Client: The target is an HTH merR-type domain-containing protein from Actinomycetota.

Target sequence: MNPIDVPTEWNDSALLTFEEFCALIHIPQRTVRDWRRRGVGPRFWRFNGTGRLYTTVAEVRRFTNPVNASR

Starting nanobody sequence: EVQLVESGGGLVQPGGSLRLSCAASGYTVFSLANGWYRQAPGKGREFVAAIFLLGFTHYADSVKGRFTISRDNSKNTVYLQMNSLRAEDTAVYYCAALTSPGDEGSYWGQGTQVTVSS

Computed backbone of the complex, before any changes:
């Protein structure tokens, strides 16, 4: 599977909302909510501790980049 | 090096409007999330608005429908349009470049005073 193309000019610290993440990877929000219920997918944090969910570009790059088992 | 310089603050009557600007250097405003915070005398710093990487926005409940955050790539600037201003909006307003982890910005401007008074 090809990794999701995340522009290189985006700063690793850049924040994406939950909705932006779903739009970026073309996956329905209900599917990503299911991932979160199952404890899989990228990590999300609450904005301001009590706000809406967000993730980072670094986390998206980690999630979309297959983990290489070192040979 | 990231630098943020706020401008556009001032004295305005209740019901009035004001636009704050945050000129950014050291990064492009569309490569990070950007936000506005404010601090009134004797209070802690309060979240106002944020614009995220793909342009989605969040607002504090106290400003929803009155304030609009935006950005202009050609001027590398973030804006806060403040309408229907109220006395409780009086504060020093700070621009921030928002970085991981959490909701605290790593880079802050010096602040610009907004005073809403009769």
């Amino acid at each position: 599977m090809n990794p999701i193309d995340v522009p290189t000019e985006w700063n690793d610290s850049a924040l994406l909302t939950f909705e932006e993440f779903c739009a970026l990877i073309h996956i329905p929000q209900r599917t990503v909510r299911d991932w979160r219920r199952r404890g899989v997918g990228p990590r999300f944090w609450r904005f301001n501790g009590t706000g809406r969910l967000y993730t980072t570009v670094a986390e998206v790059r980690r999630f979309t980049n297959p983990v290489n088992a070192s040979r | 090096e990231v630098q943020l310089v706020e401008s556009g603050g001032g004295l305005v009557q209740p019901g009035g409007s004001l636009r704050l600007s945050c000129a950014a250097s050291g990064y492009t405003v569309f490569s990070l999330a950007n936000g506005w915070y404010r601090q009134a005398p004797g209070k802690g710093r309060e979240f106002v608005a944020a614009i995220f990487l793909l342009g989605f926005t969040h607002y504090a409940d106290s400003v929803k429908g009155r304030f609009t955050i935006s950005r202009d790539n050609s001027k590398n600037t973030v804006y806060l349009q403040m309408n229907s201003l109220r006395a409780e909006d009086t504060a020093v307003y700070y621009c921030a470049a928002l970085t991981s982890p959490g909701d605290e910005g790593s880079y802050w401007g010096q602040g610009t005073q907004v005073t809403v008074s009769s």

Consultant: Every effect described here rests on a computed assessment of the interface, so structures and outcomes alike are predicted, not measured.

Client: The first trial is Ala33Ile, numbering sequentially along each chain. The binder's Ala33, in CDR1, rests against target Leu15. Should I expect this to leave binding intact, or change it?

Consultant: Change it, much for the worse, according to the prediction. The variant has no reliable pose, and I infer that a branched side chain needs more room than this spot offers.

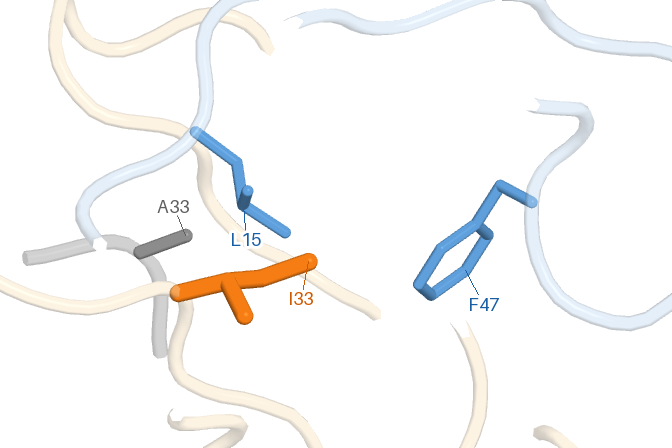
Ala33Ile beside target Leu15 and Phe47, with the old side chain gray, the new one orange and target residues blue. The close-ups each come from a single predicted structure, whose polar contacts are dashed; the text goes by what most predictions agree on, which may be fewer bonds.

Client: In CDR2, Leu53 touches target Trp10, Ala14 and Leu16, and its backbone bonds to Glu20; His58 touches target Arg52. Would Leu53Asp/His58Gly bind better or worse than the start?

Consultant: Far worse, as modelled, with no dependable placement. Putting a charge in a hydrophobic patch is probably costly, though losing the histidine may also matter.

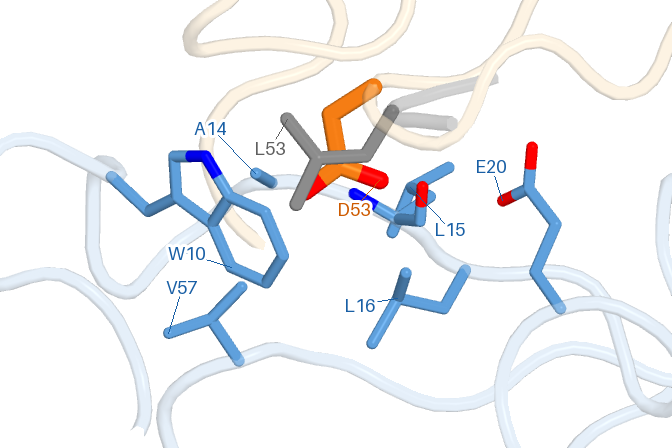
Leu53Asp, overlaid on the earlier pose, near target Trp10, Ala14 and Leu16.

Client: Leu54 in CDR2 contacts target Trp10 and Glu20, and Thr99 in CDR3 contacts target Ser13. Does Leu54Phe/Thr99Arg improve binding, or is it a liability?

Consultant: It's a predicted liability, and the pose becomes uncertain. Either the rigid ring or the long charged arginine could be a poor fit.

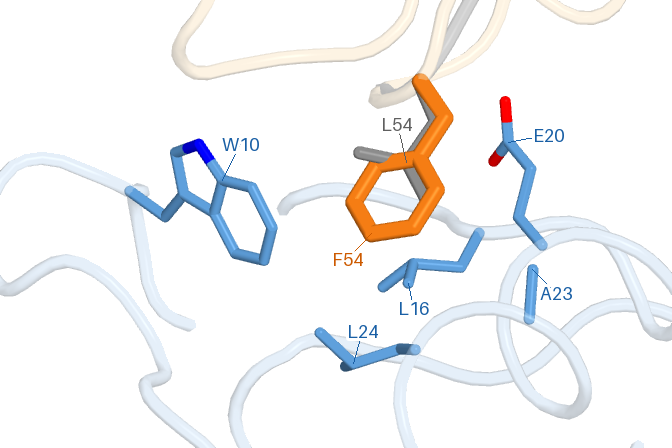
Leu54Phe near target Trp10, Leu16 and Glu20.

Client: Ser100 in CDR3 only grazes target Ser13 and Leu15. Can you assess whether Ser100Lys makes a better or a worse binder?

Consultant: Neither; predicted binding stays comparable, and the mutation is not kept. Lysine brushes the same residues, apparently finding no partner for its charge.

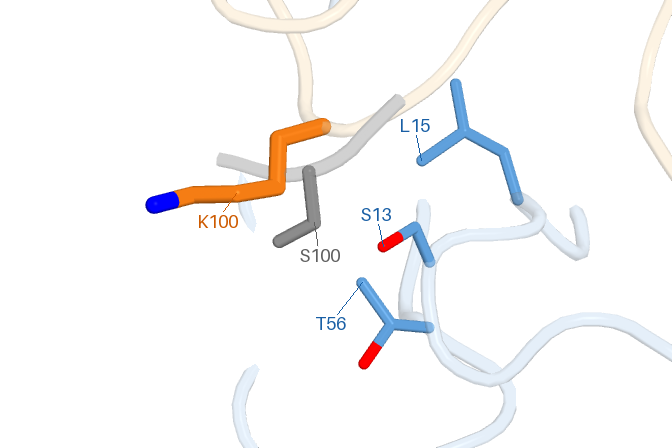
Ser100Lys near target Ser13, Leu15 and Thr56.

Client: Leu53Tyr replaces the leucine lying against target Trp10, Ala14 and Leu16. Should I expect binding to hold or change?

Consultant: Expect a large change for the worse. No convincing complex emerges, which suggests that this patch has trouble accommodating a broad, stiff ring.

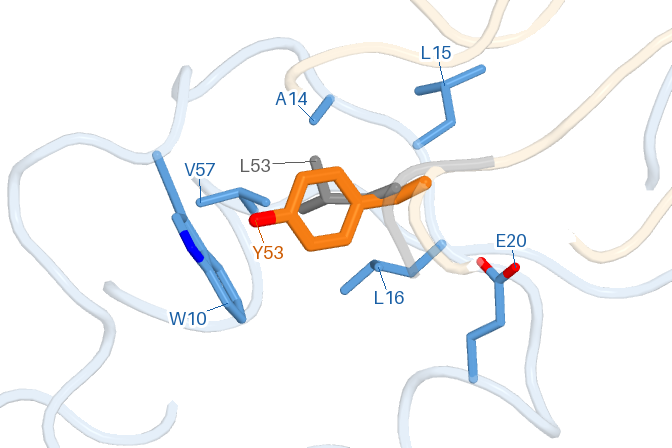
Leu53Tyr near target Trp10, Ala14 and Leu16.

Client: Phe30 in CDR1 skims target Trp10, while Gly55 in CDR2 hydrogen-bonds through its backbone to target Glu20. Would Phe30Tyr/Gly55Arg bind better or worse?

Consultant: Neither; it is predicted to be about the same, so the start remains the best design so far. Tyr30 meets target Glu9, and binder Thr99 gains a backbone hydrogen bond to target Ser13, without evident benefit. Arg55 keeps the Glu20 bond, which needs no particular side chain.

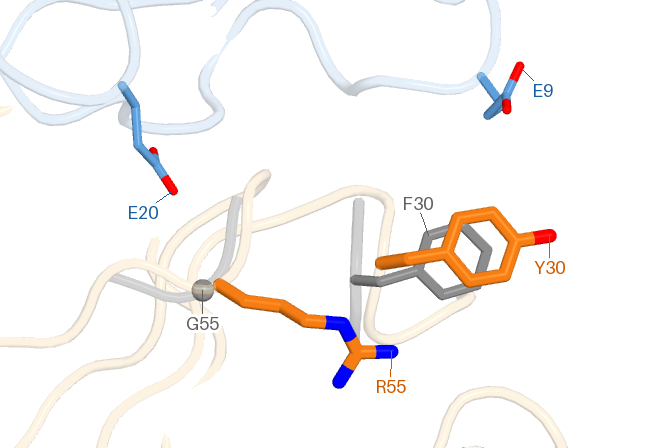
Phe30Tyr/Gly55Arg with target Glu9 and Glu20.

Client: Leu53Asp/Ser100Thr changes the leucine on the target's Trp10 patch and the serine near target Ser13 and Leu15. Is that an improvement or a liability?

Consultant: A severe liability in the prediction, leaving no trustworthy pose. Both variants carrying Asp53 fare badly, so I suspect the aspartate, although neither isolates it.

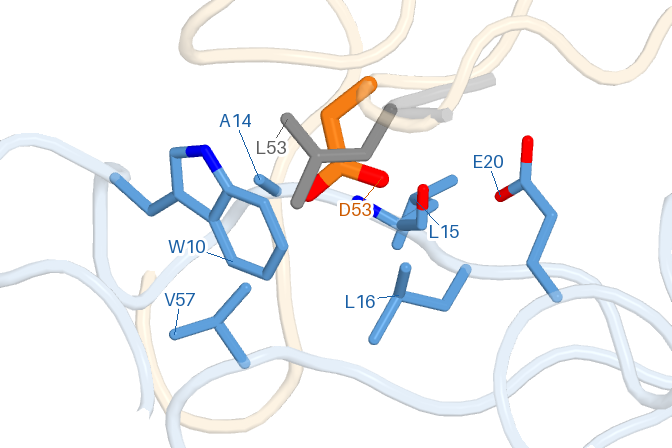
Leu53Asp, superimposed on the earlier pose, among target Trp10, Leu16 and Glu20.

Client: Ala50 in CDR2 sits against target Phe47, and Leu54 against target Trp10 and Glu20. Does Ala50Leu/Leu54Asn make a better or a worse binder?

Consultant: A much worse one, by computation, with its position unresolved. Leucine may crowd the target's Phe47, asparagine may give up hydrophobic contact with Trp10, or both.

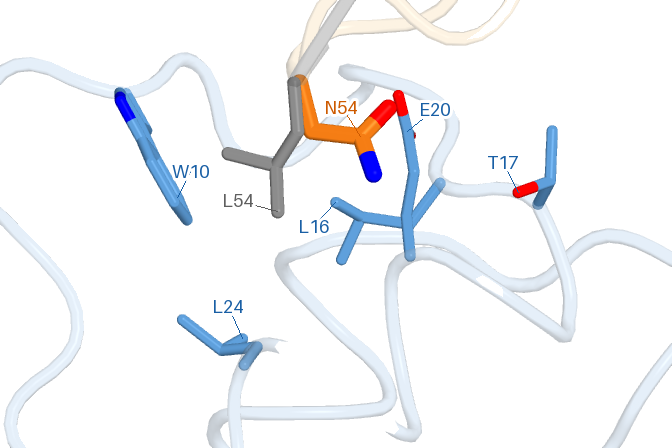
Leu54Asn, overlaid on the earlier pose, near target Trp10, Leu16 and Glu20.

Client: Leu98 in CDR3 nestles against target Leu15 and Phe47. Should I expect Leu98Trp to leave binding intact, or change it?

Consultant: Change it, for the worse, the prediction says. The new contacts are uncertain, but tryptophan is plausibly too bulky for a space that leucine already fills.

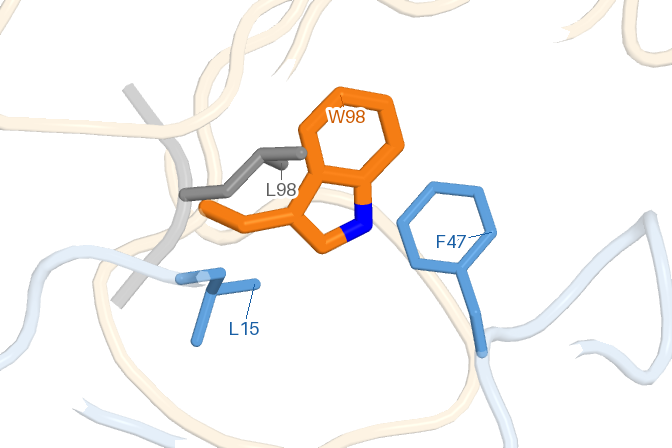
Leu98Trp beside target Leu15 and Phe47.

Client: Ser100Gly removes the side chain from a residue that hardly reaches target Ser13 and Leu15. Would it bind better or worse than the best design so far?

Consultant: Better, as predicted, and Gly100 is carried forward. Its backbone hydrogen-bonds to the backbone of target Ser13, and binder Leu53 gains contact with target Leu15. Glycine's flexibility probably lets the loop settle where the main chains can pair.

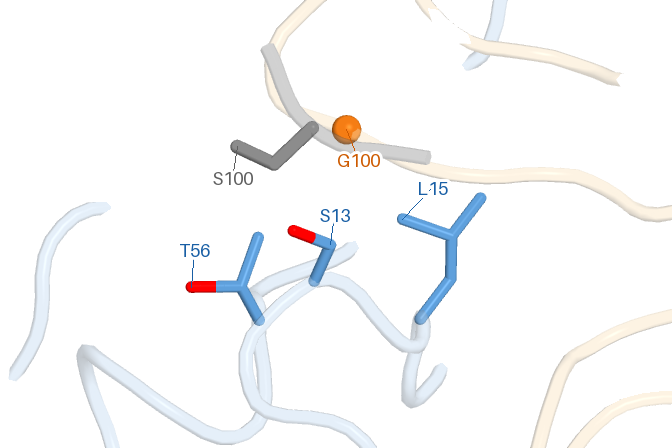
Ser100Gly near target Ser13, Leu15 and Thr56.

Client: In that design, His58 touches and hydrogen-bonds to target Arg52. Does His58Asp improve binding, or is it a liability?

Consultant: It improves predicted binding and is kept. Asp58 forms a salt bridge with target Arg52 and a hydrogen bond with Thr50, while binder Lys64 no longer sits close to that like-charged arginine. The binder's framework Phe47 reaches target Gly49, and Leu53 trades its packing against target Leu15 for a bond between backbones. Charge complementarity is the likely main benefit.

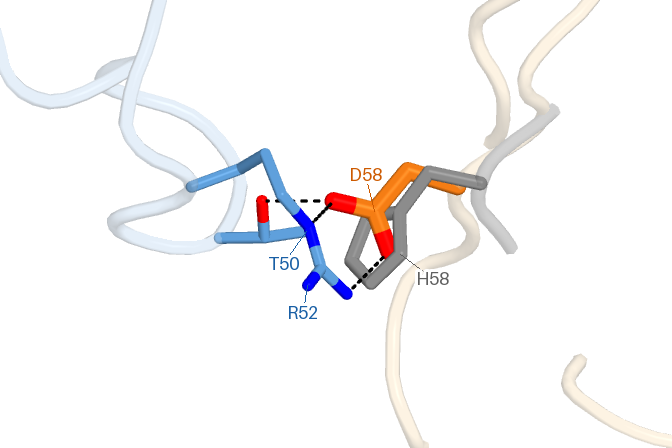
His58Asp with target Thr50 and Arg52.

Client: Leu53 now has that backbone bond and still touches target Trp10, Ala14 and Leu16. Does Leu53Tyr turn this version into a better or a worse binder?

Consultant: A far worse binder is predicted. Tyrosine keeps those contacts and adds target Val57, so the contacts alone don't explain the drop. The ring may fit only with strain, or bury its hydroxyl unfavorably.

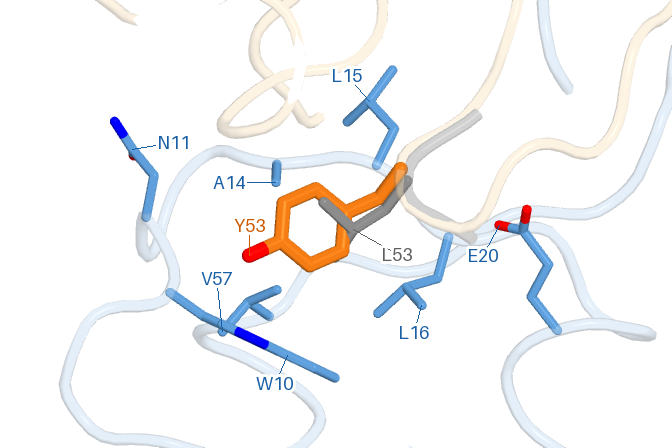
Leu53Tyr among target Trp10, Ala14, Leu15, Leu16 and Val57.

Client: Ser31 in CDR1 lightly brushes target Glu9, Asn11 and Ala14, while Asp58 holds target Thr50 and Arg52. Should I expect Ser31Lys/Asp58Tyr to preserve binding or change it?

Consultant: Expect a change for the worse. Lys31 meets target Glu9, Tyr58 lies against target Phe47 and Arg52, and binder Tyr37 bonds to target Asn48. However, the salt bridge and Thr50 hydrogen bond disappear, and binder Phe47 loses target Gly49 and Thr50. Those losses probably outweigh the gains, though the lysine's share is unknown.

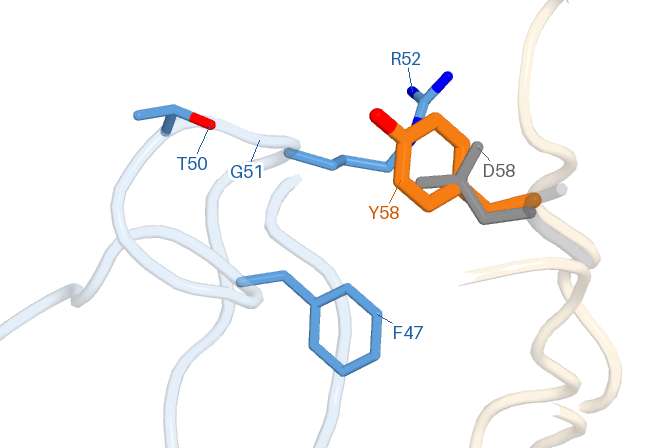
Asp58Tyr near target Phe47, Thr50 and Arg52.

Client: Leu53Met/Thr99Tyr alters the leucine against target Trp10, Ala14 and Leu16, and the threonine against target Ser13. Would it bind better or worse than the best design so far?

Consultant: Better, as modelled, and both mutations are kept. Met53 retains the leucine's contacts, adding packing against target Leu15 and a backbone hydrogen bond to Glu20. Tyr99 stays on target Ser13, and binder Glu104 gains contact with target Phe47 and a hydrogen bond to Asn48. Flexible methionine may follow the patch's shape as a ring cannot, but neither mutation can be credited alone.

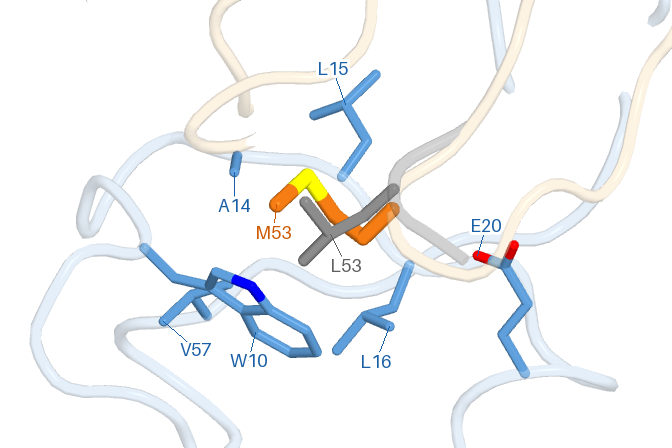
Leu53Met among target Trp10, Ala14, Leu15, Leu16 and Glu20.

Client: Met53 and Leu54 both touch target Trp10 and Leu16, with backbone bonds to Glu20. Does Met53Gln/Leu54His improve binding, or is it a liability?

Consultant: It's a major predicted liability, with no credible pose. Glutamine is close to methionine in size, so the added polarity across these neighbors is a plausible cause.

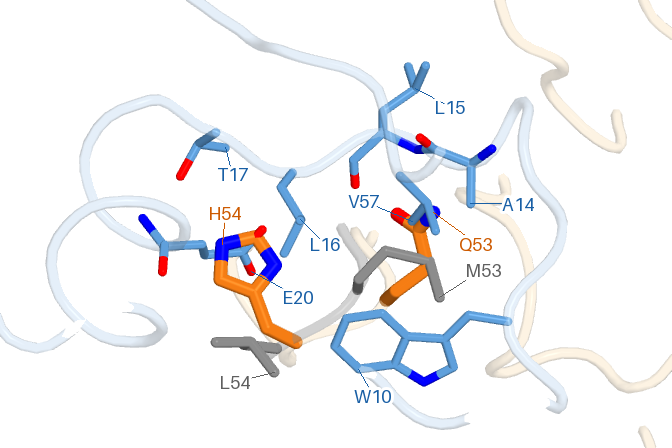
Met53Gln/Leu54His, superimposed on the earlier pose, near target Trp10, Leu16 and Glu20.

Client: Phe52 in CDR2 contacts target Leu15, Thr17 and Phe47, and Pro101 in CDR3 contacts target Trp45 and Thr56. Would you judge Phe52Met/Pro101Ala a better or a worse binder?

Consultant: Much worse in the prediction, which cannot place it reliably. Losing aromatic packing, proline's contacts or its stiffening of the loop could each contribute.

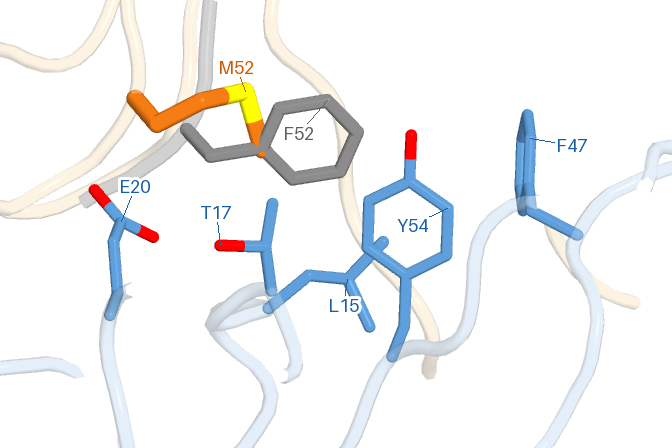
Phe52Met beside target Leu15, Thr17 and Phe47.

Client: Which design comes out best overall?

Consultant: The one carrying Leu53Met/His58Asp/Thr99Tyr/Ser100Gly. It has a confidently modelled interface and is predicted to bind far better than the start.

Its sequence: EVQLVESGGGLVQPGGSLRLSCAASGYTVFSLANGWYRQAPGKGREFVAAIFMLGFTDYADSVKGRFTISRDNSKNTVYLQMNSLRAEDTAVYYCAALYGPGDEGSYWGQGTQVTVSS

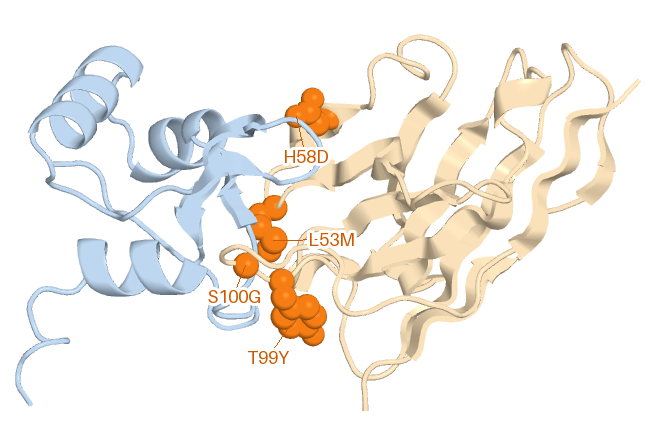
The whole final complex, with the target pale blue, the binder pale orange and side chains that differ from the start as orange spheres.

Client: So what does this target want from a binder?

Consultant: The predictions favor closely fitted hydrophobic side chains on two patches. Binder Met53 and Leu54 cover target Trp10 and Leu16, with leucine also serviceable at 53. Binder Phe52 and Leu98 cover target Leu15 and Phe47, flanked by small alanines at 33 and 50.

Around these, they favor specific polar partners: the backbone of binder residues 53 to 56 bonding to target Glu20, aspartate at 58 facing target Arg52 and Thr50, and glycine at 100 pairing with the backbone of target Ser13. Binder Pro101 is worth retaining, though it changes only alongside Phe52, while positions 30 and 55 appear more tolerant.

They argue against extra bulk at 33 or 98 and tyrosine at 53. Less directly, the paired mutations warn against polar or charged side chains at 53 and 54, and against giving up the negative charge at 58.